The target was a DUF2795 domain-containing protein from Streptosporangiales.

Target sequence: MAVVDPIRVEDALTRFPYPGRREQLQDHARRTGAGDDVVAALGAIPSGVYRSSAEVMRAVADDSDPDVP

Starting antibody Fv, with VH and VL each numbered sequentially: VH: QVQLVQSGAEVKKPGSSVKVSCKASGGSIRIYRISWVRQAPGQGLEWMGWIFSILGATNYAQKFQGRVIITADESSNTAYMELNSLKSEDTAVYYCAKSMNKRVRNVIILTSQALDIWGQGTMVTVSS VL: DIVLTQTPLSLPVSLGDQASISCRSSQSLERFFGLQLLHWYLQKPGQSPKLLIYKASKRFSGVPDRFSGSGSGTDFTLKISRVEAEDLGVYFCSQDYYNSPRTFGAGTKLELK

The predicted pose of the binder on its target:
């Protein structure tokens, strides 16, 4: 069980060449040396094309559902 | 359902210590960030600190640094707040509360620290 | 520390009124272009606080839709479209901005005229 602060996800996407798909974001994070936890957090966002880091970070940080045990 | 149940009211003398417990049910305290918040009679809310057991981390408000100790026992699913060197101005209701988090498979994402579940409160009265 | 200033501190109402409560932050609470790290709690007489609104505008589970939150950056508002007796109590805003100590506003007491 890993804990991810969204800022670590943001740091892992530095210089990503937008636009990109979820899988490309994950690959970039791996190449920048991000941990498996950051890569997994990126895998949790909806599939599709992301046009900026802001759009990605809103998807990562979206907490529209209550905490589930 | 997640619930937080706190220990009972306490009456203490100045200079002594109090240790308030906060038992979780319906979920593991290991994966919750537990905050302690107090409220003096007729006053607002004052954050004291938090513990996040999965990270092995604590954080204390500067006002309480050196007087407060926040711990957790994962085997009993219970968090504790100990306040030392009590003064009359420490008379308050002490609450534990857990932060919201987003869980996706084996990852917890710290998207918001809003306090979604609160204990019932523990009145601590400090008088001579 | 981030200071949250609530206005008014006391809000007398009649049942059925619309109520509006302001929370102003000493610095922006925005993260990731639109994520607002401000939350609203209600403490009814004799009870522990309960979460109403998180991330400025999201209603917590079980909160009636007469409660709504809005705002961004430094200025936030909680509105109650039709006040009911069960809504009386003290409303607190709170922030959990990244790496800052958590703080609360002083509270707004919603009470009958």
């Amino acid at each position: 069980m890993a804990v991810v602060d969204p800022i670590r996800v943001e740091d892992a996407l530095t210089r990503f060449p937008y636009p990109g798909r979820r899988e490309q974001l994950q690959d970039h994070a791996r190449r920048t040396g991000a941990g498996d936890d950051v890569v997994a957090a990126l895998g949790a966002i909806p599939s599709g094309v992301y046009r900026s880091s802001a759009e990605v970070m809103r998807a990562v940080a979206d907490d529209s559902d209550p905490d589930v045990p | 359902q997640v619930q937080l149940v706190q220990s009972g009211a306490e009456v203490k003398k100045p200079g002594s210590s109090v240790k308030v417990s906060c038992k979780a049910s319906g979920g593991s305290i290991r994966i919750y960030r537990i905050s302690w918040v107090r409220q003096a009679p007729g006053q607002g809310l004052e954050w004291m600190g938090w513990i996040f057991s999965i990270l092995g981390a604590t954080n204390y408000a500067q006002k309480f640094q050196g007087r407060v100790i926040i711990t957790a026992d994962e085997s009993s699913n219970t968090a504790y707040m100990e306040l030392n060197s009590l003064k009359s101005e420490d008379t308050a209701v002490y609450y534990c509360a857990k932060s919201m988090n987003k869980r996706v498979r084996n990852v917890i994402i710290l998207t918001s620290q809003a306090l979604d579940i609160w204990g019932q409160g523990t009145m601590v009265t400090v008088s001579s | 520390d981030i200071v949250l200033t609530q206005t008014p501190l006391s809000l007398p109402v009649s049942l059925g009124d619309q109520a509006s409560i302001s929370c102003r932050s000493s610095q922006s609470l925005e993260r990731f272009f639109g994520l607002q790290l401000l939350h609203w709690y209600l403490q009814k007489p004799g009870q522990s606080p309960k979460l109403l609104i998180y991330k400025a505008s999201k209603r917590f589970s079980g909160v009636p839709d007469r409660f709504s939150g809005s705002g961004s950056g430094t200025d936030f508002t909680l509105k109650i479209s039709r006040v009911e007796a069960e809504d009386l109590g003290v409303y607190f805003c709170s922030q959990d901005y990244y790496n800052s100590p958590r703080t609360f506003g002083a509270g707004t007491k919603l009470e009958l005229k």

All structures and changes in binding described here were computed, and none was checked by experiment.

The first candidate, VH I54T/N101Q/R103S, was disfavored by the calculation. I54 in CDR-H2 had rested against target M1 and V3, while in CDR-H3, R103 had lain against target M1 and N101 had grazed target D67. Smaller polar side chains at 54 and 103 may have left the target's greasy N-terminus poorly covered, but the complex could not be modelled reliably and no replacement was isolated.

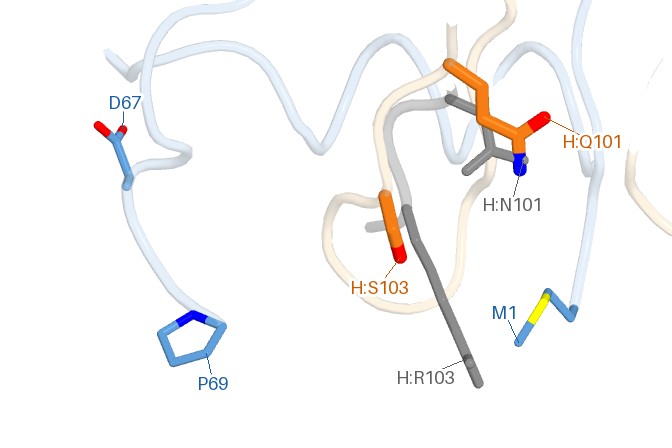
VH R103S and N101Q near target M1, D67 and P69, with old side chains gray, new ones orange and target residues blue. These views use one predicted model apiece and draw its polar contacts as dashes; the description keeps to bonds found in a majority of the models.

VL L35P, in CDR-L1, was predicted to weaken binding. The leucine had only brushed target R58 and A61, and no dependable pose emerged with proline. Proline restricts the backbone and lacks an amide hydrogen, so it may have distorted the loop.

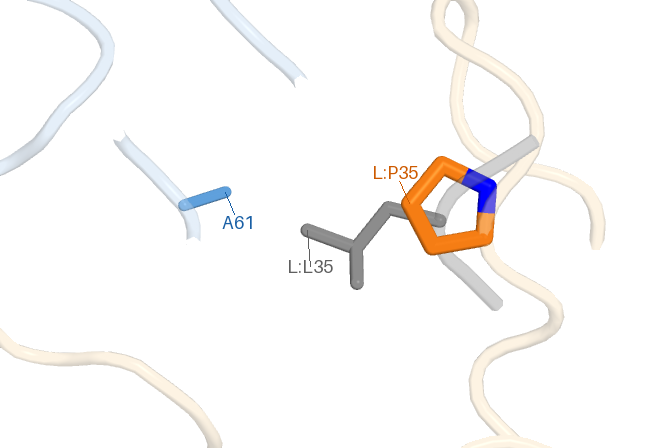
VL L35P beside target A61.

VH N101R left predicted binding about the same. Where asparagine had grazed target D67, arginine lay against it and formed a salt bridge, and VH K102 gained contact with target D62. A charge pair on the target's presumably mobile tail may barely repay the cost of shedding water. The replacement was not kept.

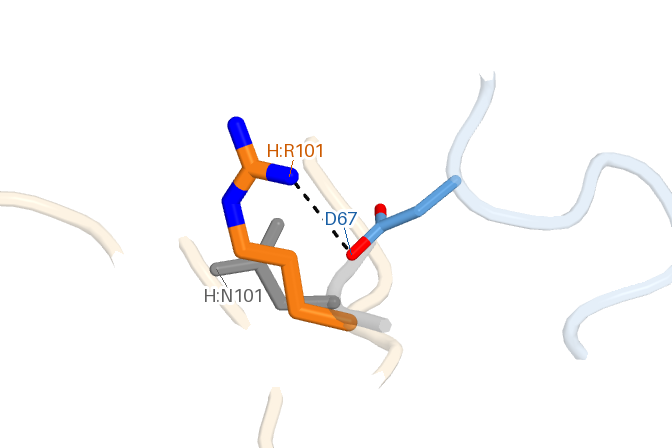
VH N101R with target D67.

For VH K102R/N106G with VL F32L, the predicted effect was negative. K102 had skimmed target A59, V60 and D62, and N106 had made a backbone hydrogen bond to target A2. F32, in CDR-L1, had touched target P6, E10, M57 and A61. Glycine might have loosened the backbone pairing, but with an uncertain pose and simultaneous changes, the cause stayed open.

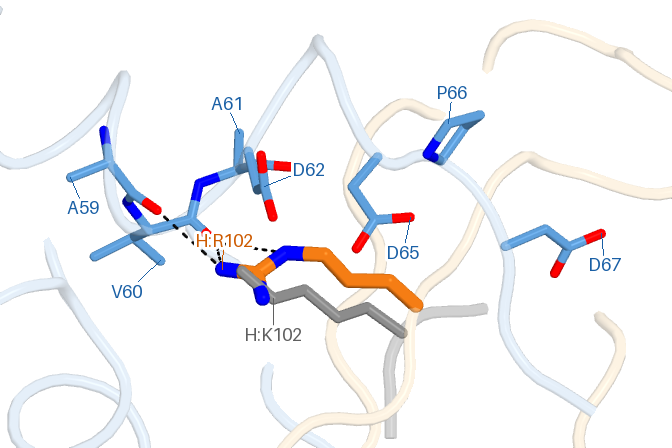
VH K102R near target A59, V60, D62 and D67.

VH M100R, in CDR-H3, was strongly favored by the calculation. Methionine had made only glancing contact with target D63 and D67. Arginine formed a salt bridge with D63 and a hydrogen bond to its backbone, suggesting that a long, positive hydrogen-bond donor suited this acidic stretch. Elsewhere, VL R31 paired with target D5, and VL F32 replaced VL Y98 against target I7. This became the working design.

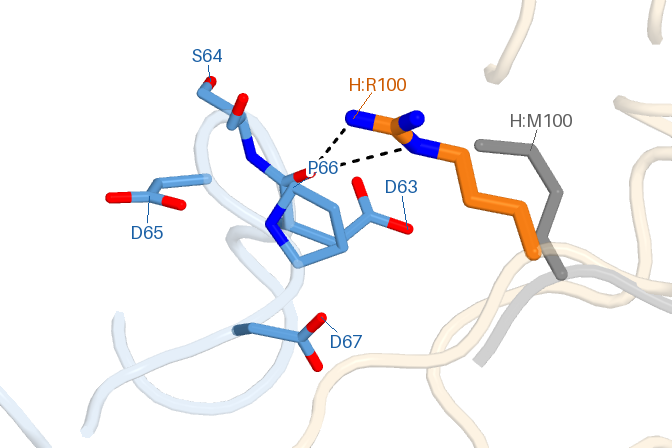
VH M100R beside the target stretch from D63 to D67.

VH I108H was predicted to weaken binding greatly. Like isoleucine, histidine touched target M1 and V3 and made backbone hydrogen bonds to target A2 and V4, although VH R103 lost contact with M1. The contacts explained little of so large a drop. A polar ring was probably a poor substitute for a branched hydrocarbon against these nonpolar residues.

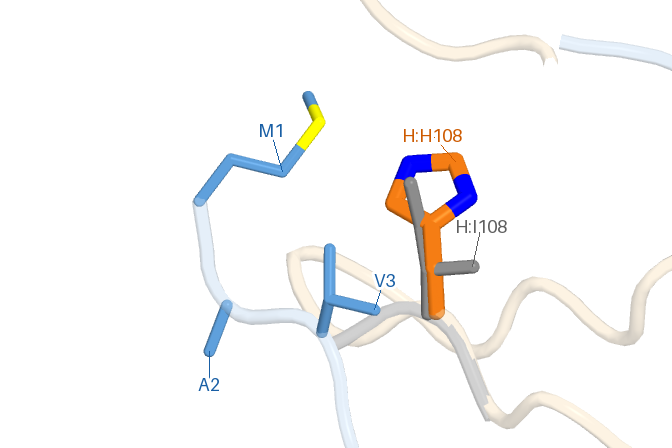
VH I108H against target M1, A2 and V3.

The predicted effect of VH R103L/N106D/V107I, all in CDR-H3, was positive. L103 kept the contact with target M1 and added D67, while D106 preserved the backbone bond to target A2. I107 still met target V4 and now reached A40. VH R105 gained a hydrogen bond to the backbone of target G43, and VH I109 lost contact with target A41. Better nonpolar coverage was a plausible explanation, though credit could not be divided. All three entered the working design.

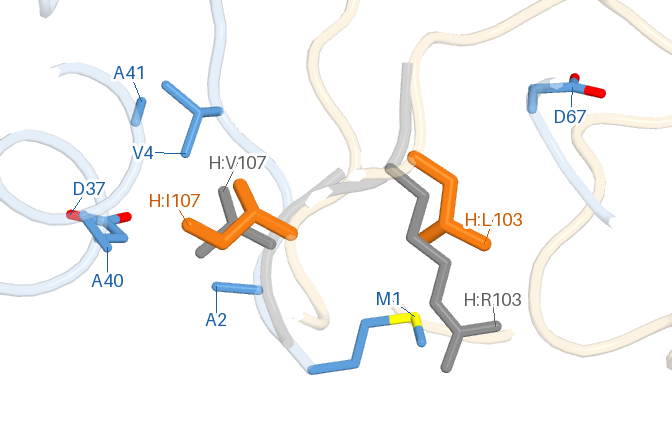
VH V107I and R103L among target M1, V4, A40 and D67.

The calculation strongly disfavored VH T111N. This CDR-H3 threonine had sat against target A61 and D63 and hydrogen-bonded to D63. Asparagine touched both but bonded to the backbone of A61 instead, and VH R105 lost its bond to target G43. A salt bridge from VH R100 to D63, absent in the working design's latest model, returned without compensating. The site seemed to need threonine's compact shape and hydroxyl placement.

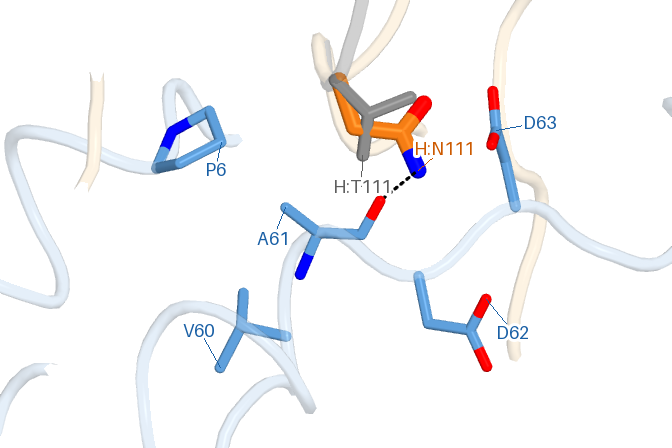
VH T111N near target A61 and D63.

VL F33P, in CDR-L1, made little difference to predicted binding. Phenylalanine had covered target S53 and A54, and proline retained only A54, while VH R100 again bridged to target D63. The aromatic ring appeared dispensable, but the working design stayed unchanged.

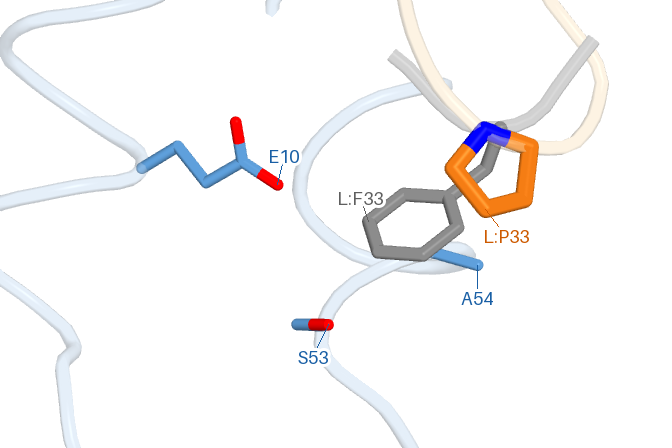
VL F33P near target S53 and A54.

VH F52L/K98N/T111S had a large negative predicted effect. In CDR-H2, leucine lost the contact F52 had made with target V3, while position 98, at the base of CDR-H3, had no stable target contact with either residue. S111 stayed against target A61 and D63 but lacked the hydrogen bond. VH R100 and K102 lost their respective holds on target D63 and D62, and VL R31 its salt bridge to target D5, although VL K58 gained one to D62. Any of the replacements could have contributed.

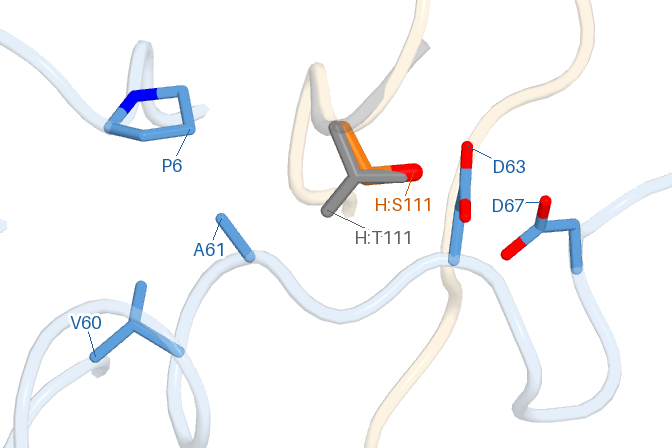
VH T111S near target A61 and D63.

VH Y32I/F52W/I108F was disfavored by the calculation. Position 32, in CDR-H1, stayed clear of the target, and tryptophan at 52 failed to maintain contact with target V3. F108 kept isoleucine's side-chain and backbone contacts with target M1 through V4. However, VH L103, R105 and T111 lost contacts with target M1, G43 and D63, respectively. The bulkier rings may have displaced their neighbors, though neither was tested alone.

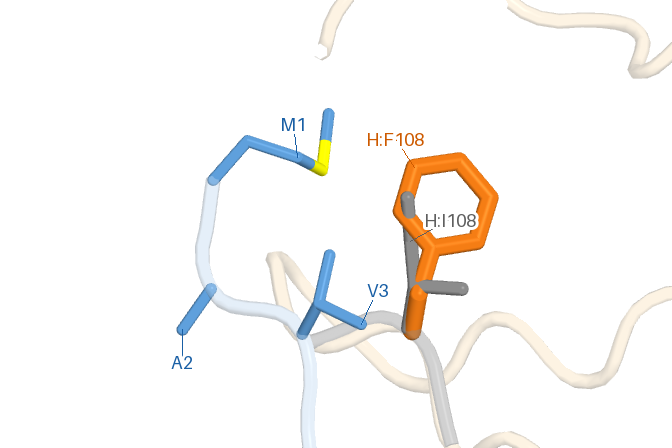
VH I108F against target M1, A2 and V3.

On its own, VH F52I was predicted to weaken binding. Contact with target V3 disappeared, as it had with leucine and tryptophan, suggesting that phenylalanine's shape mattered beyond simple hydrophobicity. VL R31 switched from target D5 to E10, and VH R100 and VL Y54 gained polar contacts with target D63, without offsetting the loss.

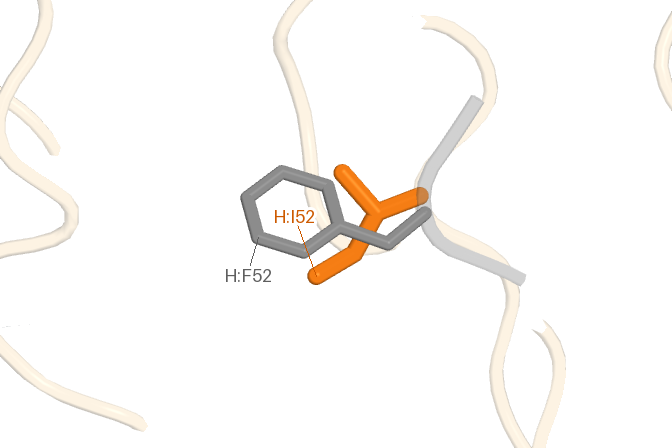
VH F52I, with the old binder laid onto the new pose and no target residue close enough to draw.

The predicted effect of VH K98E was strongly negative. Neither side chain held a lasting contact with the target, yet VH R100 and T111 lost their hydrogen bonds to target D63, and VH K102 left target D62. Only VL Y98 gained a contact, with target D5. R100 and K102 had also let go in the candidate containing K98N, so lysine may have supported the loop's shape or supplied helpful positive charge near the acidic tail.

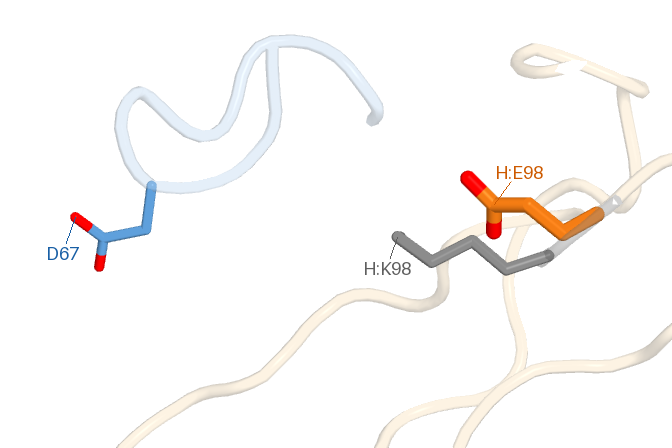
VH K98E with target D67.

With VL F32A, predicted binding was essentially unchanged. The ring had touched target P6, I7, E10 and M57, whereas alanine merely grazed E10. Meanwhile VH I107 reached target A41, VH I109 reached target V60, and VH R100 bridged to target D63. Those gains may have compensated, or the ring may have contributed less than its footprint suggested. Phenylalanine was retained.

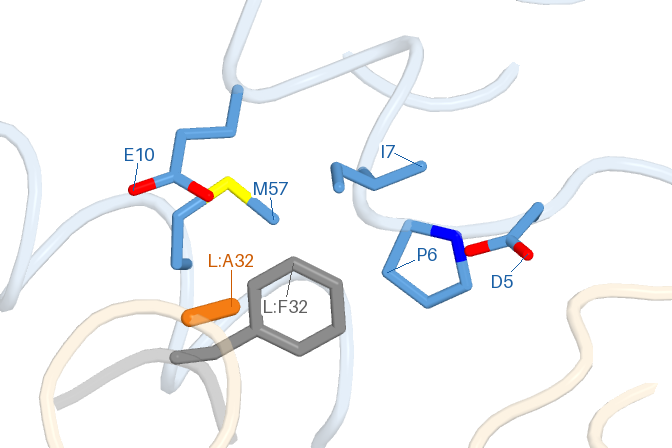
VL F32A near target P6, I7, E10 and M57.

VH R100G/N101H/I107V was predicted to weaken binding markedly. Glycine gave up arginine's hydrogen bond to the backbone of target D63, and histidine lost asparagine's faint contact with target D67. Valine only skimmed target A2 and A40, where isoleucine had sat firmly against V4 and A40. VH T111 also lost contact with D63, and VL R31 with target D5. Given the earlier gain from M100R, removing arginine was the likeliest cause, though it was not isolated here.

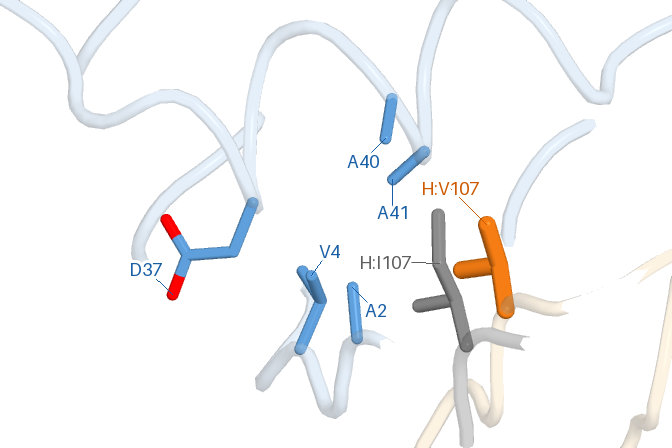
VH I107V near target A2, V4 and A40.

The calculation was roughly neutral toward VH I29L/N101H/D106N. Position 29, in CDR-H1, remained away from the target, and H101 again lost target D67. N106 kept the backbone bond to target A2 and also touched M1. VH R100 bridged to target D63, while VL R31 released target D5. Unless effects cancelled, histidine at 101 was tolerated and the charge at 106 mattered little. None of these replacements was carried forward.

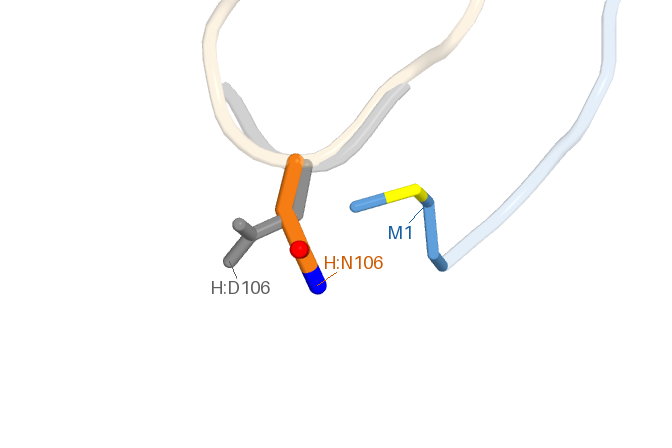
VH D106N beside target M1.

VL Y97N, in CDR-L3, was predicted to strengthen binding. Neither tyrosine nor asparagine engaged the target steadily. However, VH I107 and I109 gained contact with target A41 and VH S112 hydrogen-bonded to target D63, while VH R105 lost its bond to target G43. The smaller residue may have let CDR-H3 settle differently, an indirect effect that the contacts could not establish. The replacement joined the working design.

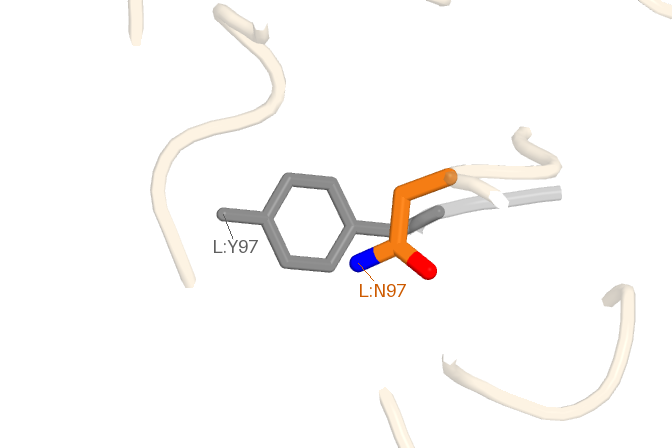
VL Y97N, with no target residue close enough to draw.

The best design overall thus carried VH M100R/R103L/N106D/V107I and VL Y97N. It was strongly favored over the start by the calculation, and its interface was modelled with confidence.

Final sequence: VH: QVQLVQSGAEVKKPGSSVKVSCKASGGSIRIYRISWVRQAPGQGLEWMGWIFSILGATNYAQKFQGRVIITADESSNTAYMELNSLKSEDTAVYYCAKSRNKLVRDIIILTSQALDIWGQGTMVTVSS VL: DIVLTQTPLSLPVSLGDQASISCRSSQSLERFFGLQLLHWYLQKPGQSPKLLIYKASKRFSGVPDRFSGSGSGTDFTLKISRVEAEDLGVYFCSQDNYNSPRTFGAGTKLELK

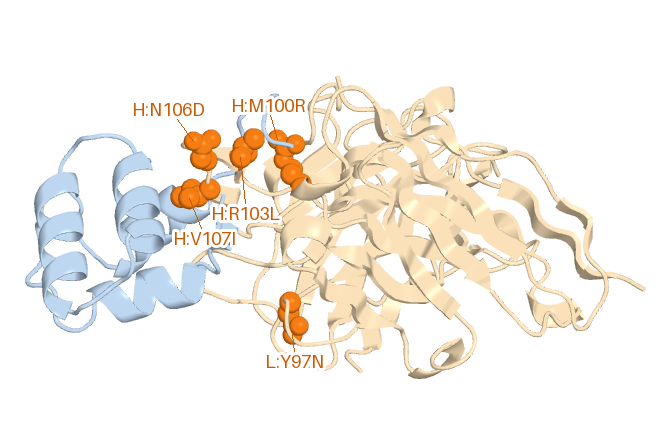
The whole final complex, with the target pale blue, the binder pale orange and side chains that differ from the start as orange spheres.

The predictions favored a binder that held both ends of this target. At the N-terminus, the backbones of VH 106, 108 and 110 paired with target A2 and V4, surrounded by nonpolar side chains. VH I108 and F52 had the clearest support, since histidine at 108 and isoleucine at 52 were each disfavored alone. VH I54, L55, L103 and L110 helped cover target M1 and V3, while VH I107 and I109 extended toward target A40 and A41, though their separate contributions were not established.

At the acidic end, the predictions favored positive charge and well-placed hydrogen-bond donors around target D63. These came chiefly from VH R100 and T111, joined by VH S112 and VL K55, with VH K102 bonding to the nearby target backbone. Away from direct contact, they favored lysine at VH 98 and asparagine over tyrosine at VL 97.

The changes to avoid, by these predictions, were a polar ring at VH 108, a different shape at VH 52 or 111, an acid at VH 98, loss of arginine at VH 100 and proline at VL 35. VH 101 and VL 32 and 33 were more forgiving, and an added salt bridge to target D67 brought no clear predicted gain.